# Fitting a minibinder to a BTB domain-containing protein

A lone tyrosine stands among the leucines, valines and charged side chains of a largely helical site on our target, a BTB domain-containing protein from Spirurina. Facing it is a 91-residue minibinder. Every structure and binding outcome here is a computer prediction, not a measurement.

Target sequence, possibly one domain of the protein: MTMSDDTFSQRTRLRQFELVVEKRSIFVNAHYLAELSPYFKMLCFEDAFLEARNGRAEIEDEAYDEVVELLRFICPNDNYIIDRKITENNFPLLTHFSSLMQLRDLRRQLESYVENEVHMEKYKPKDENLLEMIVEAMNASFSPNHMDIMYKKLARIDLDHIKTV

Starting binder: HDDSRRGDRRRRRRFNRLLVLIEVVQMIVRDQFDDDDDDEDRRKKERAIQSKLRKLQSLKKEYSNNGENREEIFEEMVDILHEIIDLLDDN

The predicted pose of the binder on its target:
Amino acid sequence: MTMSDDTFSQRTRLRQFELVVEKRSIFVNAHYLAELSPYFKMLCFEDAFLEARNGRAEIEDEAYDEVVELLRFICPNDNYIIDRKITENNFPLLTHFSSLMQLRDLRRQLESYVENEVHMEKYKPKDENLLEMIVEAMNASFSPNHMDIMYKKLARIDLDHIKTV
Amino acid sequence: HDDSRRGDRRRRRRFNRLLVLIEVVQMIVRDQFDDDDDDEDRRKKERAIQSKLRKLQSLKKEYSNNGENREEIFEEMVDILHEIIDLLDDN
């Protein structure tokens, strides 16, 4: 679903730190993120960064909607009925950010997903999703054993699907 | 500036996808032509595909070593990949 998500669009008492992505503001709990991520610890609290001292930091070279989707996955929200499941649809995005933002617990969850779900004979992802899963896992340096599990799902890929680069 | 950075990210993601697709095609070729085949038409097809795969490996190295012509190298790699796929579909 591509509906607009306003969860992080406004400053709140707990979400005081401003992340700027593609010139758009995302308000977050910097202390929470710093406990999950050395990347956010450095981005939000390193004394040498003037913008961090002012409660603001830019995340360059990333997509606003993708950062919001990651934050929806890893941050508390008002609806405590949270179905935070890794799927073939979100695995690529979560894998990209797990590496970029050093999200160790998320990385372990992604590895477990490959080990426990992707390897199952009943796991039959759509070709495009599988290709993106493989691309992002390769970029995140997943082990040869994890990559082999995903490669084994390439059995009879539709050749028309691999013409799009 | 911002437009340049978005372009660089998109180009990196597209190149990485191209690398994955090349690996997929190599696996398909290996399965399809694993045994020696007495059919001369199949042998010619296999030789054409292998020649194109070697060119892809050369271009991949050139892409990594030469930043100035990366877009041209990328487009040539995509063209060659499509040629291989067309040969695989031609049964």

Each design mutates the baseline, meaning the best binder so far. Mutated residues always belong to the binder, and the partners they contact belong to the target.

## Design 1

In p.Arg9Lys/p.Asp89Leu, the outgoing arginine on helix 1 hydrogen-bonds to the target's Asp61 backbone and forms a salt bridge with Glu62. The aspartate on helix 3 lies near the like-charged Asp160.

Computed binding drops sharply, and no reliable pose emerges. Lysine may fail to reproduce arginine's hydrogen bonding, though either mutation could be responsible.

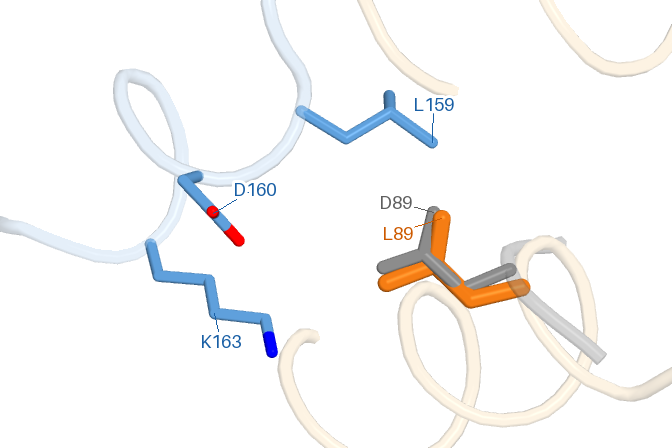
The p.Asp89Leu mutation laid onto the earlier pose, with the old side chain gray, the new one orange, and target Leu159, Asp160 and Lys163 blue. Only one of the repeated predictions is pictured each time, with dashes for its possible hydrogen bonds; the discussion ignores those that don't recur across predictions.

## Design 2

The pair p.Val20Trp/p.Glu23Val replaces a valine nestled against target Ile134, Val135 and Met138, and a glutamate that grazes Met138 and Tyr151.

This is predicted to weaken binding greatly. The binder cannot be placed with confidence, but tryptophan is plausibly too bulky for the valine's space.

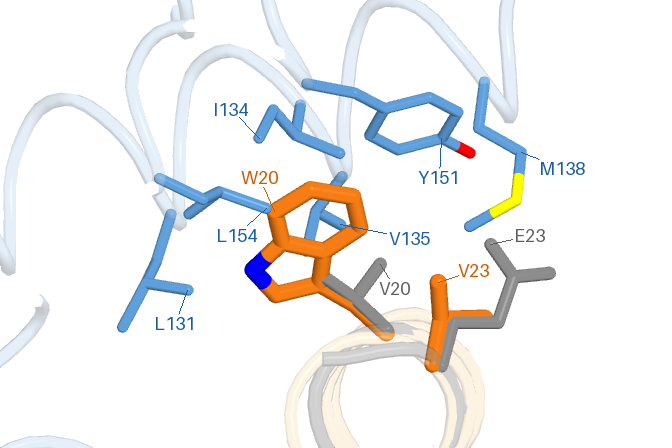
The p.Val20Trp/p.Glu23Val pair laid onto the earlier pose, with target Ile134, Met138 and Tyr151.

## Design 3

At the same positions, p.Val20Leu/p.Glu23Asn lengthens the side chain against target Ile134 and removes the charge beside Tyr151.

Again computed binding falls steeply, leaving no dependable structure. Even modest growth at position 20 may be costly, although both designs also give up binder Glu23.

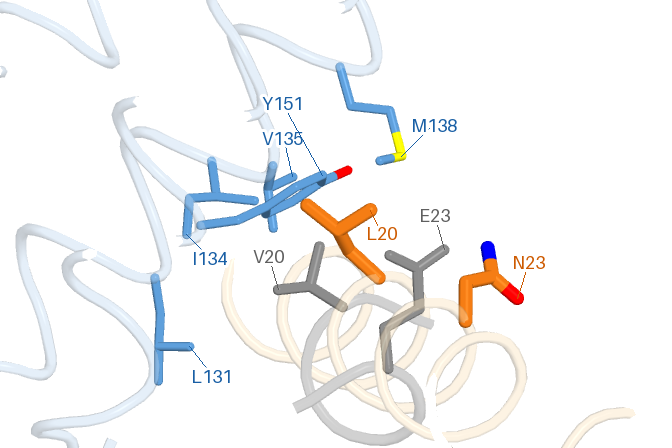
The p.Val20Leu/p.Glu23Asn pair with target Ile134, Val135 and Tyr151.

## Design 4

With p.Arg13Tyr/p.Leu18Tyr, aromatic rings replace an arginine at the fringe of target Glu136 and a leucine resting on Val165.

Predicted binding goes down. The pose is too uncertain for contacts to explain why.

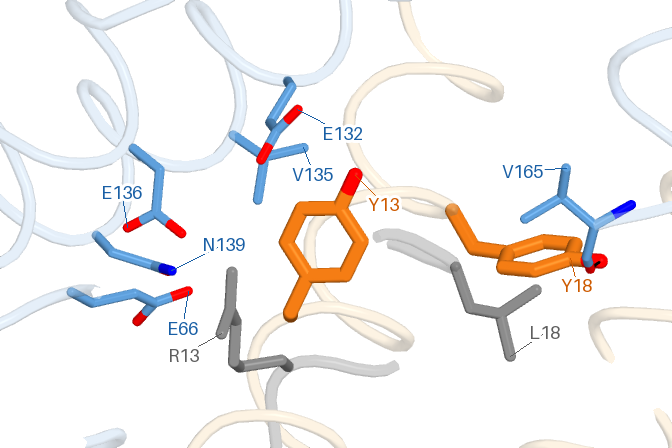
The p.Arg13Tyr/p.Leu18Tyr pair with target Glu136 and Val165.

## Design 5

Both residues changed by p.Leu21Val/p.Ile85Glu touch target Ile162. The leucine also meets Leu131 and Val165, and the isoleucine meets Lys163.

The result is weaker computed binding, without a trustworthy pose. Shortening one side chain and charging the other probably erodes the nonpolar cover around Ile162.

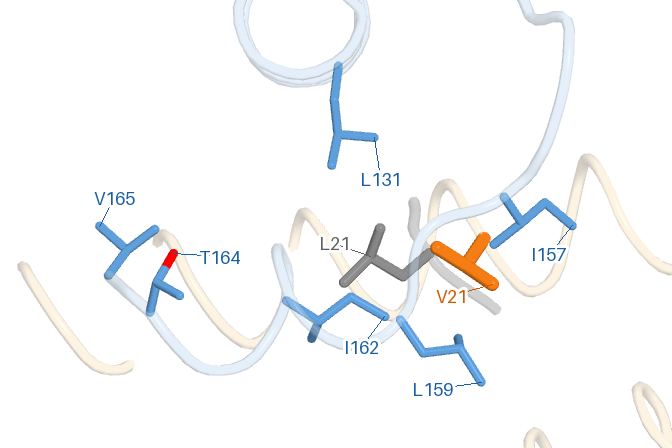
The p.Leu21Val mutation with target Leu131, Ile162 and Val165.

## Design 6

Next, p.Arg12Trp/p.Asn16Leu/p.Ile28Arg spans helix 1. Arg12 has no stable partner, Asn16 hydrogen-bonds to target Asn139, and Ile28 only brushes Ile157, Leu159 and Ile162.

The trio is predicted to strengthen binding greatly and becomes the baseline. Trp12 now hydrogen-bonds to Asn139, while Leu16 lies against Val135 and Asn139. Arg28 rests on Leu159 and hydrogen-bonds to the backbones of Ala155 and Ile157. Its long side chain likely suits the carbonyls exposed where a target helix ends, but no mutation can be credited alone.

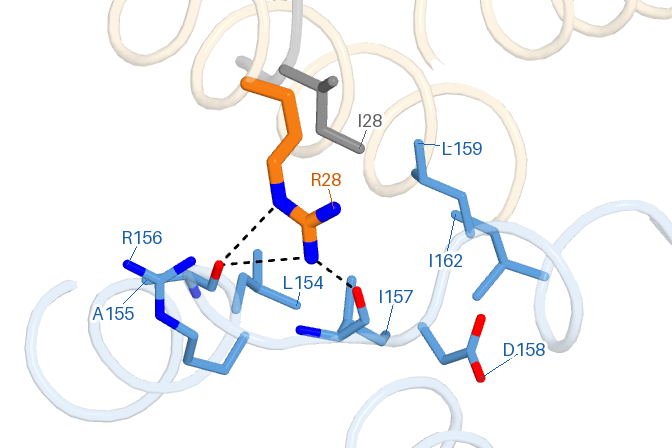
The p.Ile28Arg mutation with target Ala155, Ile157 and Leu159.

## Design 7

In p.Leu16Ile/p.Leu18Met, the first leucine touches target Val135 and Asn139, and the second touches Val165.

Computed binding declines. Ile16 keeps those partners and adds Met138, but Met18 finds no lasting contact, and binder Val20 loses Leu131. Isoleucine's branch near the backbone may suit this helix less well, or the lost packing may be the cause.

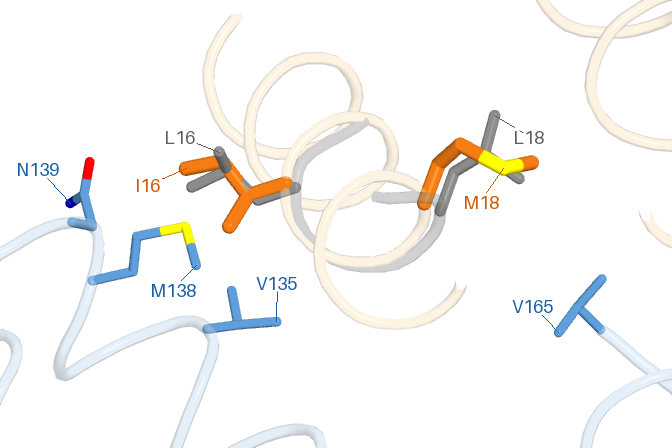
The p.Leu16Ile/p.Leu18Met pair with target Val135, Asn139 and Val165.

## Design 8

The mutations p.Arg14Ile/p.Leu21Gln replace an arginine hydrogen-bonded to the target's Val165 backbone and a leucine against Leu131 and Ile162.

Modelled binding weakens severely, and the pose shifts. Ile14 only skims Ile162, while Gln21 sits among Ile157, Leu159 and Ile162. These nonpolar neighbors probably offer little to repay an amide for leaving water.

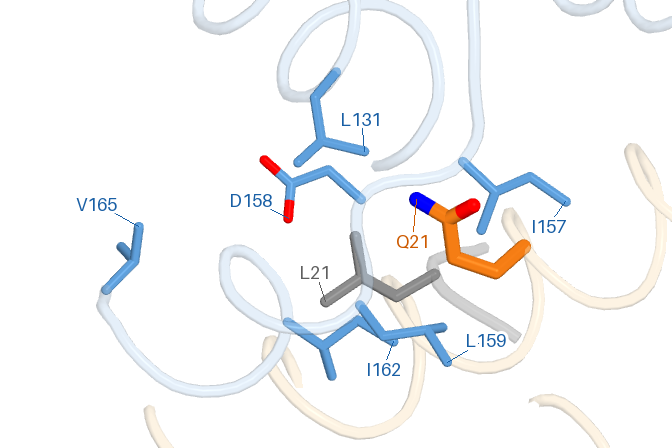
The p.Leu21Gln mutation with target Leu131, Ile157 and Ile162.

## Design 9

Here p.Arg13Ile/p.Arg17Glu removes one positive charge and reverses another. Arg13 hydrogen-bonds to target His96, leans on Val135 and pairs with Glu136. Arg17 engages Glu128 and the Thr164 backbone.

These changes are predicted to weaken binding. Ile13 touches Val135 and Asn139, Glu17 hardly reaches the target, and binder Arg9 leaves target Asp61 and Glu62 for His96 and Glu136. This acidic stretch appears to prefer positive partners.

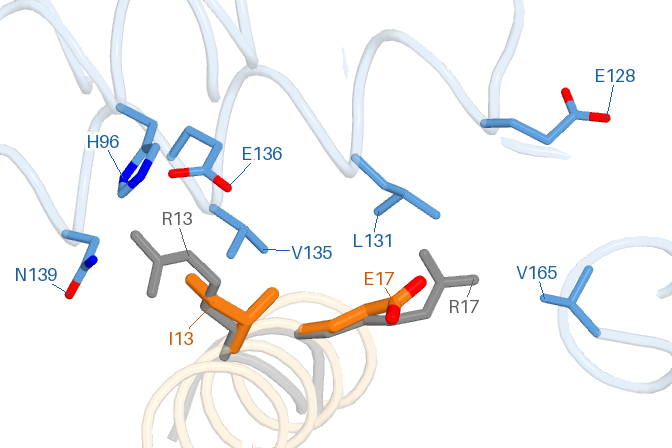
The p.Arg13Ile/p.Arg17Glu pair with target His96, Glu128 and Glu136.

## Design 10

With p.Arg5Asn/p.Met27Ser, smaller polar residues replace an arginine salt-bridged to target Asp61 and a methionine against Leu154 and Ala155.

Computed binding is about the same, so the baseline stays. Asn5 hydrogen-bonds to Asp61, Ser27 has no consistent partner, and binder Val20 gains Met138. The new contacts may offset the losses.

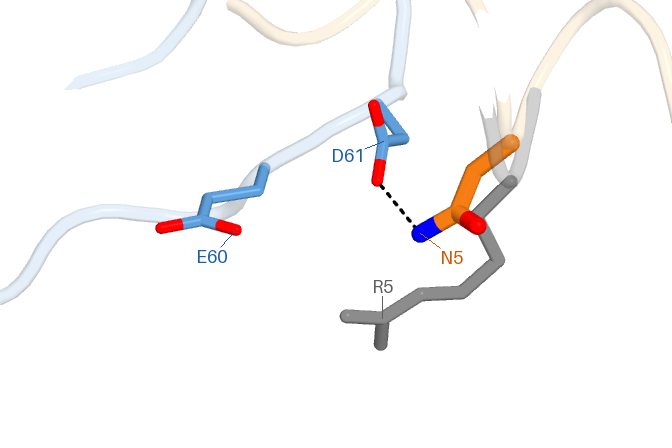
The p.Arg5Asn mutation with target Glu60 and Asp61.

## Design 11

The pair p.Met27Ile/p.Asn65Ala changes that same methionine beside target Leu154 and Ala155, plus a helix 2 asparagine with no regular target contact.

Computed binding goes up, and both mutations join the baseline. Ile27 fits against Tyr151, Lys152 and Ala155, while binder Arg17 gains Leu131 and Val135. A compact nonpolar side chain likely suits the surface beside the tyrosine. Ala65 makes no stable contact, but could help indirectly by favoring a helix.

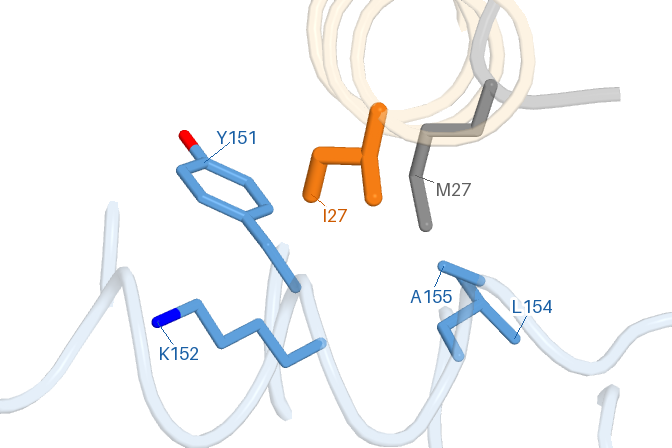
The p.Met27Ile mutation with target Tyr151, Lys152 and Ala155.

## Design 12

In p.Arg9Met/p.Leu16Trp/p.Leu21Ile, the original Arg9 engages target Asp61 and Glu62. Leu16 covers Val135, Met138 and Asn139, and Leu21 touches Ile162 and Val165.

Binding is predicted to weaken. Trp16 retains the leucine's partners, but Met9 disengages, Ile21 keeps only Ile162, and binder Trp12 loses its hydrogen bond. Methionine's inability to form a salt bridge is one likely contributor.

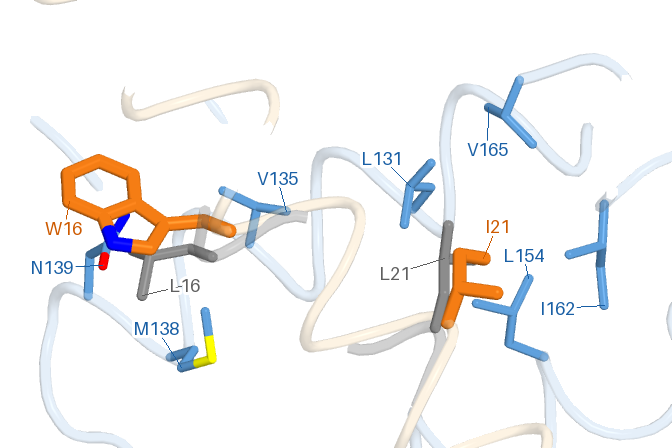
The p.Leu16Trp/p.Leu21Ile pair with target Met138, Asn139 and Ile162.

## Design 13

Charges arrive with p.Leu16Glu/p.Val24Lys, replacing the leucine over target Val135, Met138 and Asn139 and a valine against Leu154 and Ala155.

Computed binding plunges, and the binder moves. Glu16 hydrogen-bonds to Asn139 but loses Met138, while Lys24 reaches the backbones of Tyr151 and Leu154. The new hydrogen bonds probably cannot repay the cost of placing charges on a nonpolar surface.

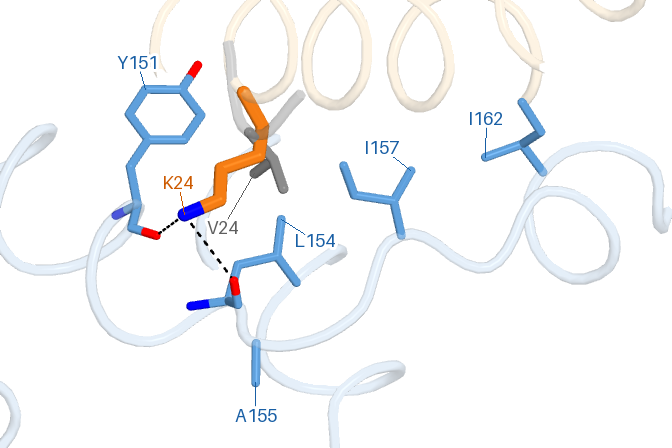
The p.Val24Lys mutation with target Tyr151, Leu154 and Ile157.

## Design 14

The set p.Arg5Asn/p.Arg13Tyr/p.Glu23Ser removes charges. Arg5 pairs with target Glu60 and Asp61, Arg13 engages His96 and Glu136, and Glu23 lies against Tyr151.

The prediction is weaker binding. Asn5 scarcely reaches Asp61, Ser23 keeps Tyr151, and Tyr13 hydrogen-bonds to Glu136 and Asn139. Neutral contacts may be poor substitutes for the lost salt bridges.

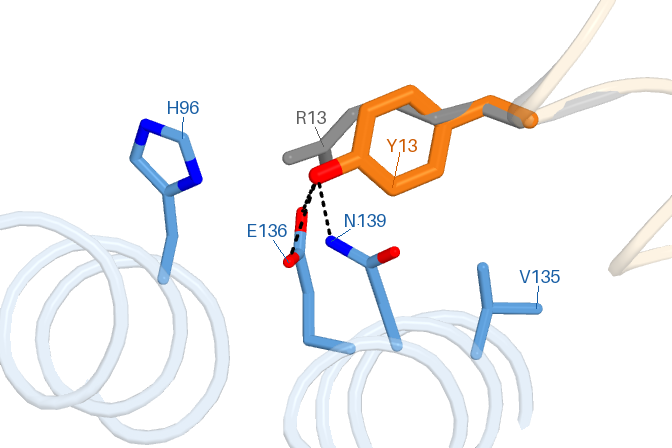
The p.Arg13Tyr mutation with target His96, Glu136 and Asn139.

## Design 15

With p.Arg9Ser/p.Val20Leu, the side chain holding target Asp61 and Glu62 shrinks. The one surrounded by Leu131, Ile134, Val135, Met138 and Tyr151 grows.

Computed binding goes far down. Ser9 finds no steady partner, Leu20 loses Val135 and Tyr151, and binder Leu16 loses Met138 and Asn139. The larger residue may wedge the surfaces apart, consistent with designs 2 and 3, although losing Arg9 could also matter.

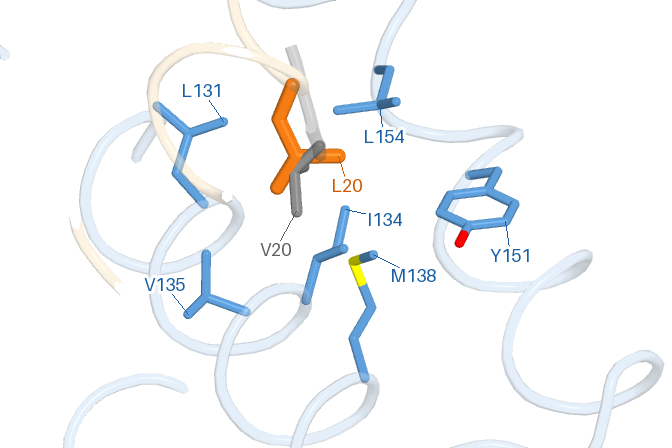
The p.Val20Leu mutation with target Leu131, Ile134 and Met138.

## Design 16

On helix 3, p.Ile85Val/p.Asp89Glu trims an isoleucine touching target Leu159, Ile162 and Lys163. It also extends an aspartate that rests on Leu159 near Asp160.

Together they are predicted to strengthen binding, making a new baseline. Val85 keeps the same partners, and Glu89 retains Leu159 without the close approach to Asp160. Reduced charge repulsion is a plausible reason, though the valine's share is unknown.

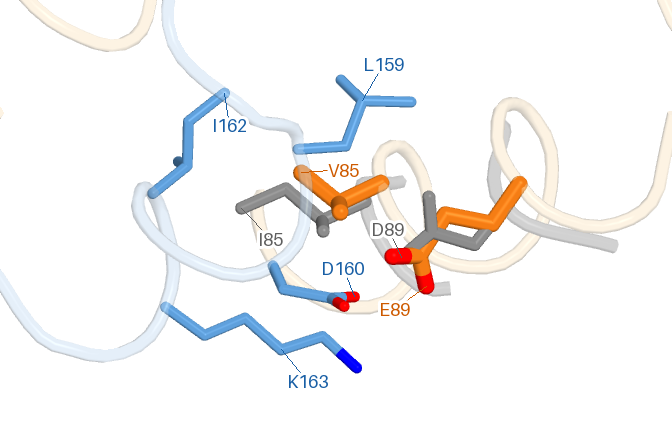
The p.Ile85Val/p.Asp89Glu pair with target Leu159, Asp160 and Lys163.

## Design 17

The mutations p.Asp2Pro/p.Leu88Met alter a loop residue that grazes target Asp61 and a helix 3 leucine against Leu159.

Computed binding holds roughly level, and neither is kept. Both new residues make the same contacts as the old, suggesting some tolerance at these positions.

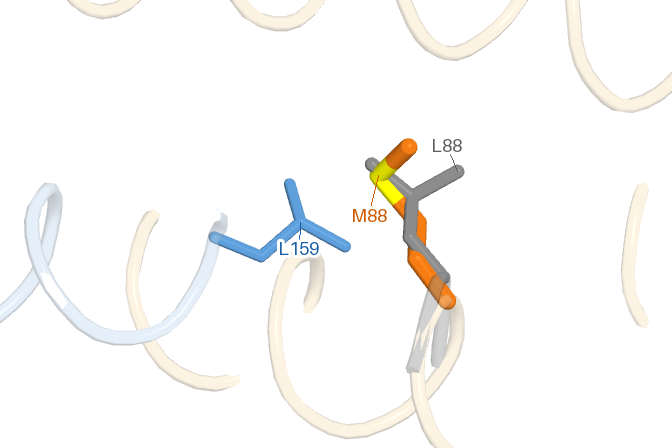
The p.Leu88Met mutation with target Leu159.

## Design 18

In p.His82Asp/p.Val85Ile, aspartate replaces a histidine lying against target Lys163. Isoleucine returns where valine touches Leu159, Ile162 and Lys163.

Predicted binding falls. Despite its opposite charge, Asp82 hardly meets Lys163. Ile85 loses Ile162, and binder Glu89 comes close to the like-charged Asp158. Lost packing and renewed repulsion may both contribute.

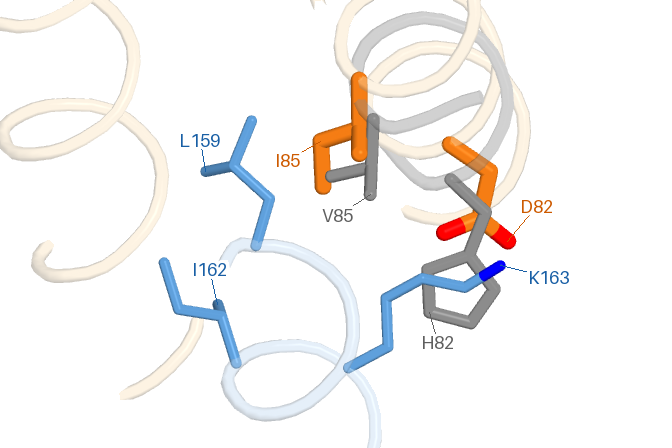
The p.His82Asp/p.Val85Ile pair with target Leu159, Ile162 and Lys163.

## What this target wants

Design 16 is the best overall, with far stronger predicted binding than the start. It carries p.Arg12Trp/p.Asn16Leu/p.Met27Ile/p.Ile28Arg/p.Asn65Ala/p.Ile85Val/p.Asp89Glu.

Final binder: HDDSRRGDRRRWRRFLRLLVLIEVVQIRVRDQFDDDDDDEDRRKKERAIQSKLRKLQSLKKEYSANGENREEIFEEMVDILHEIVDLLEDN

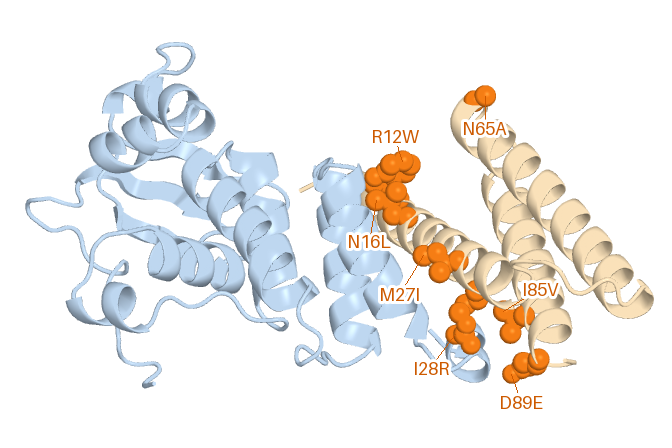
The final complex, with the target pale blue, the binder pale orange, and side chains that differ from the start as orange spheres.

The predictions favor a nonpolar stripe of modest side chains on binder helix 1. Val20 sits at its center, against target Leu131, Ile134, Val135, Met138 and Tyr151, with binder Leu16, Leu21, Val24 and Ile27 extending the packing.

Around that stripe, they favor long hydrogen-bond donors. Binder Arg9, Arg13 and Arg17 pair with target Glu62, Glu136 and Glu132 respectively, Trp12 reaches Asn139, and Arg28 grips the backbone at Ala155 and Ile157. On helix 3, the preferred combination has His82 and Asp86 against target Lys163, with Val85, a nonpolar residue at 88 and Glu89 against Leu159.

Because the mutations come in groups, rules for single positions remain inferences. Still, the predictions argue against enlarging binder Val20, putting polar or charged residues at 16, 21 or 24, removing the arginines at 9, 13 and 17, or crowding an acid against target Asp158 or Asp160.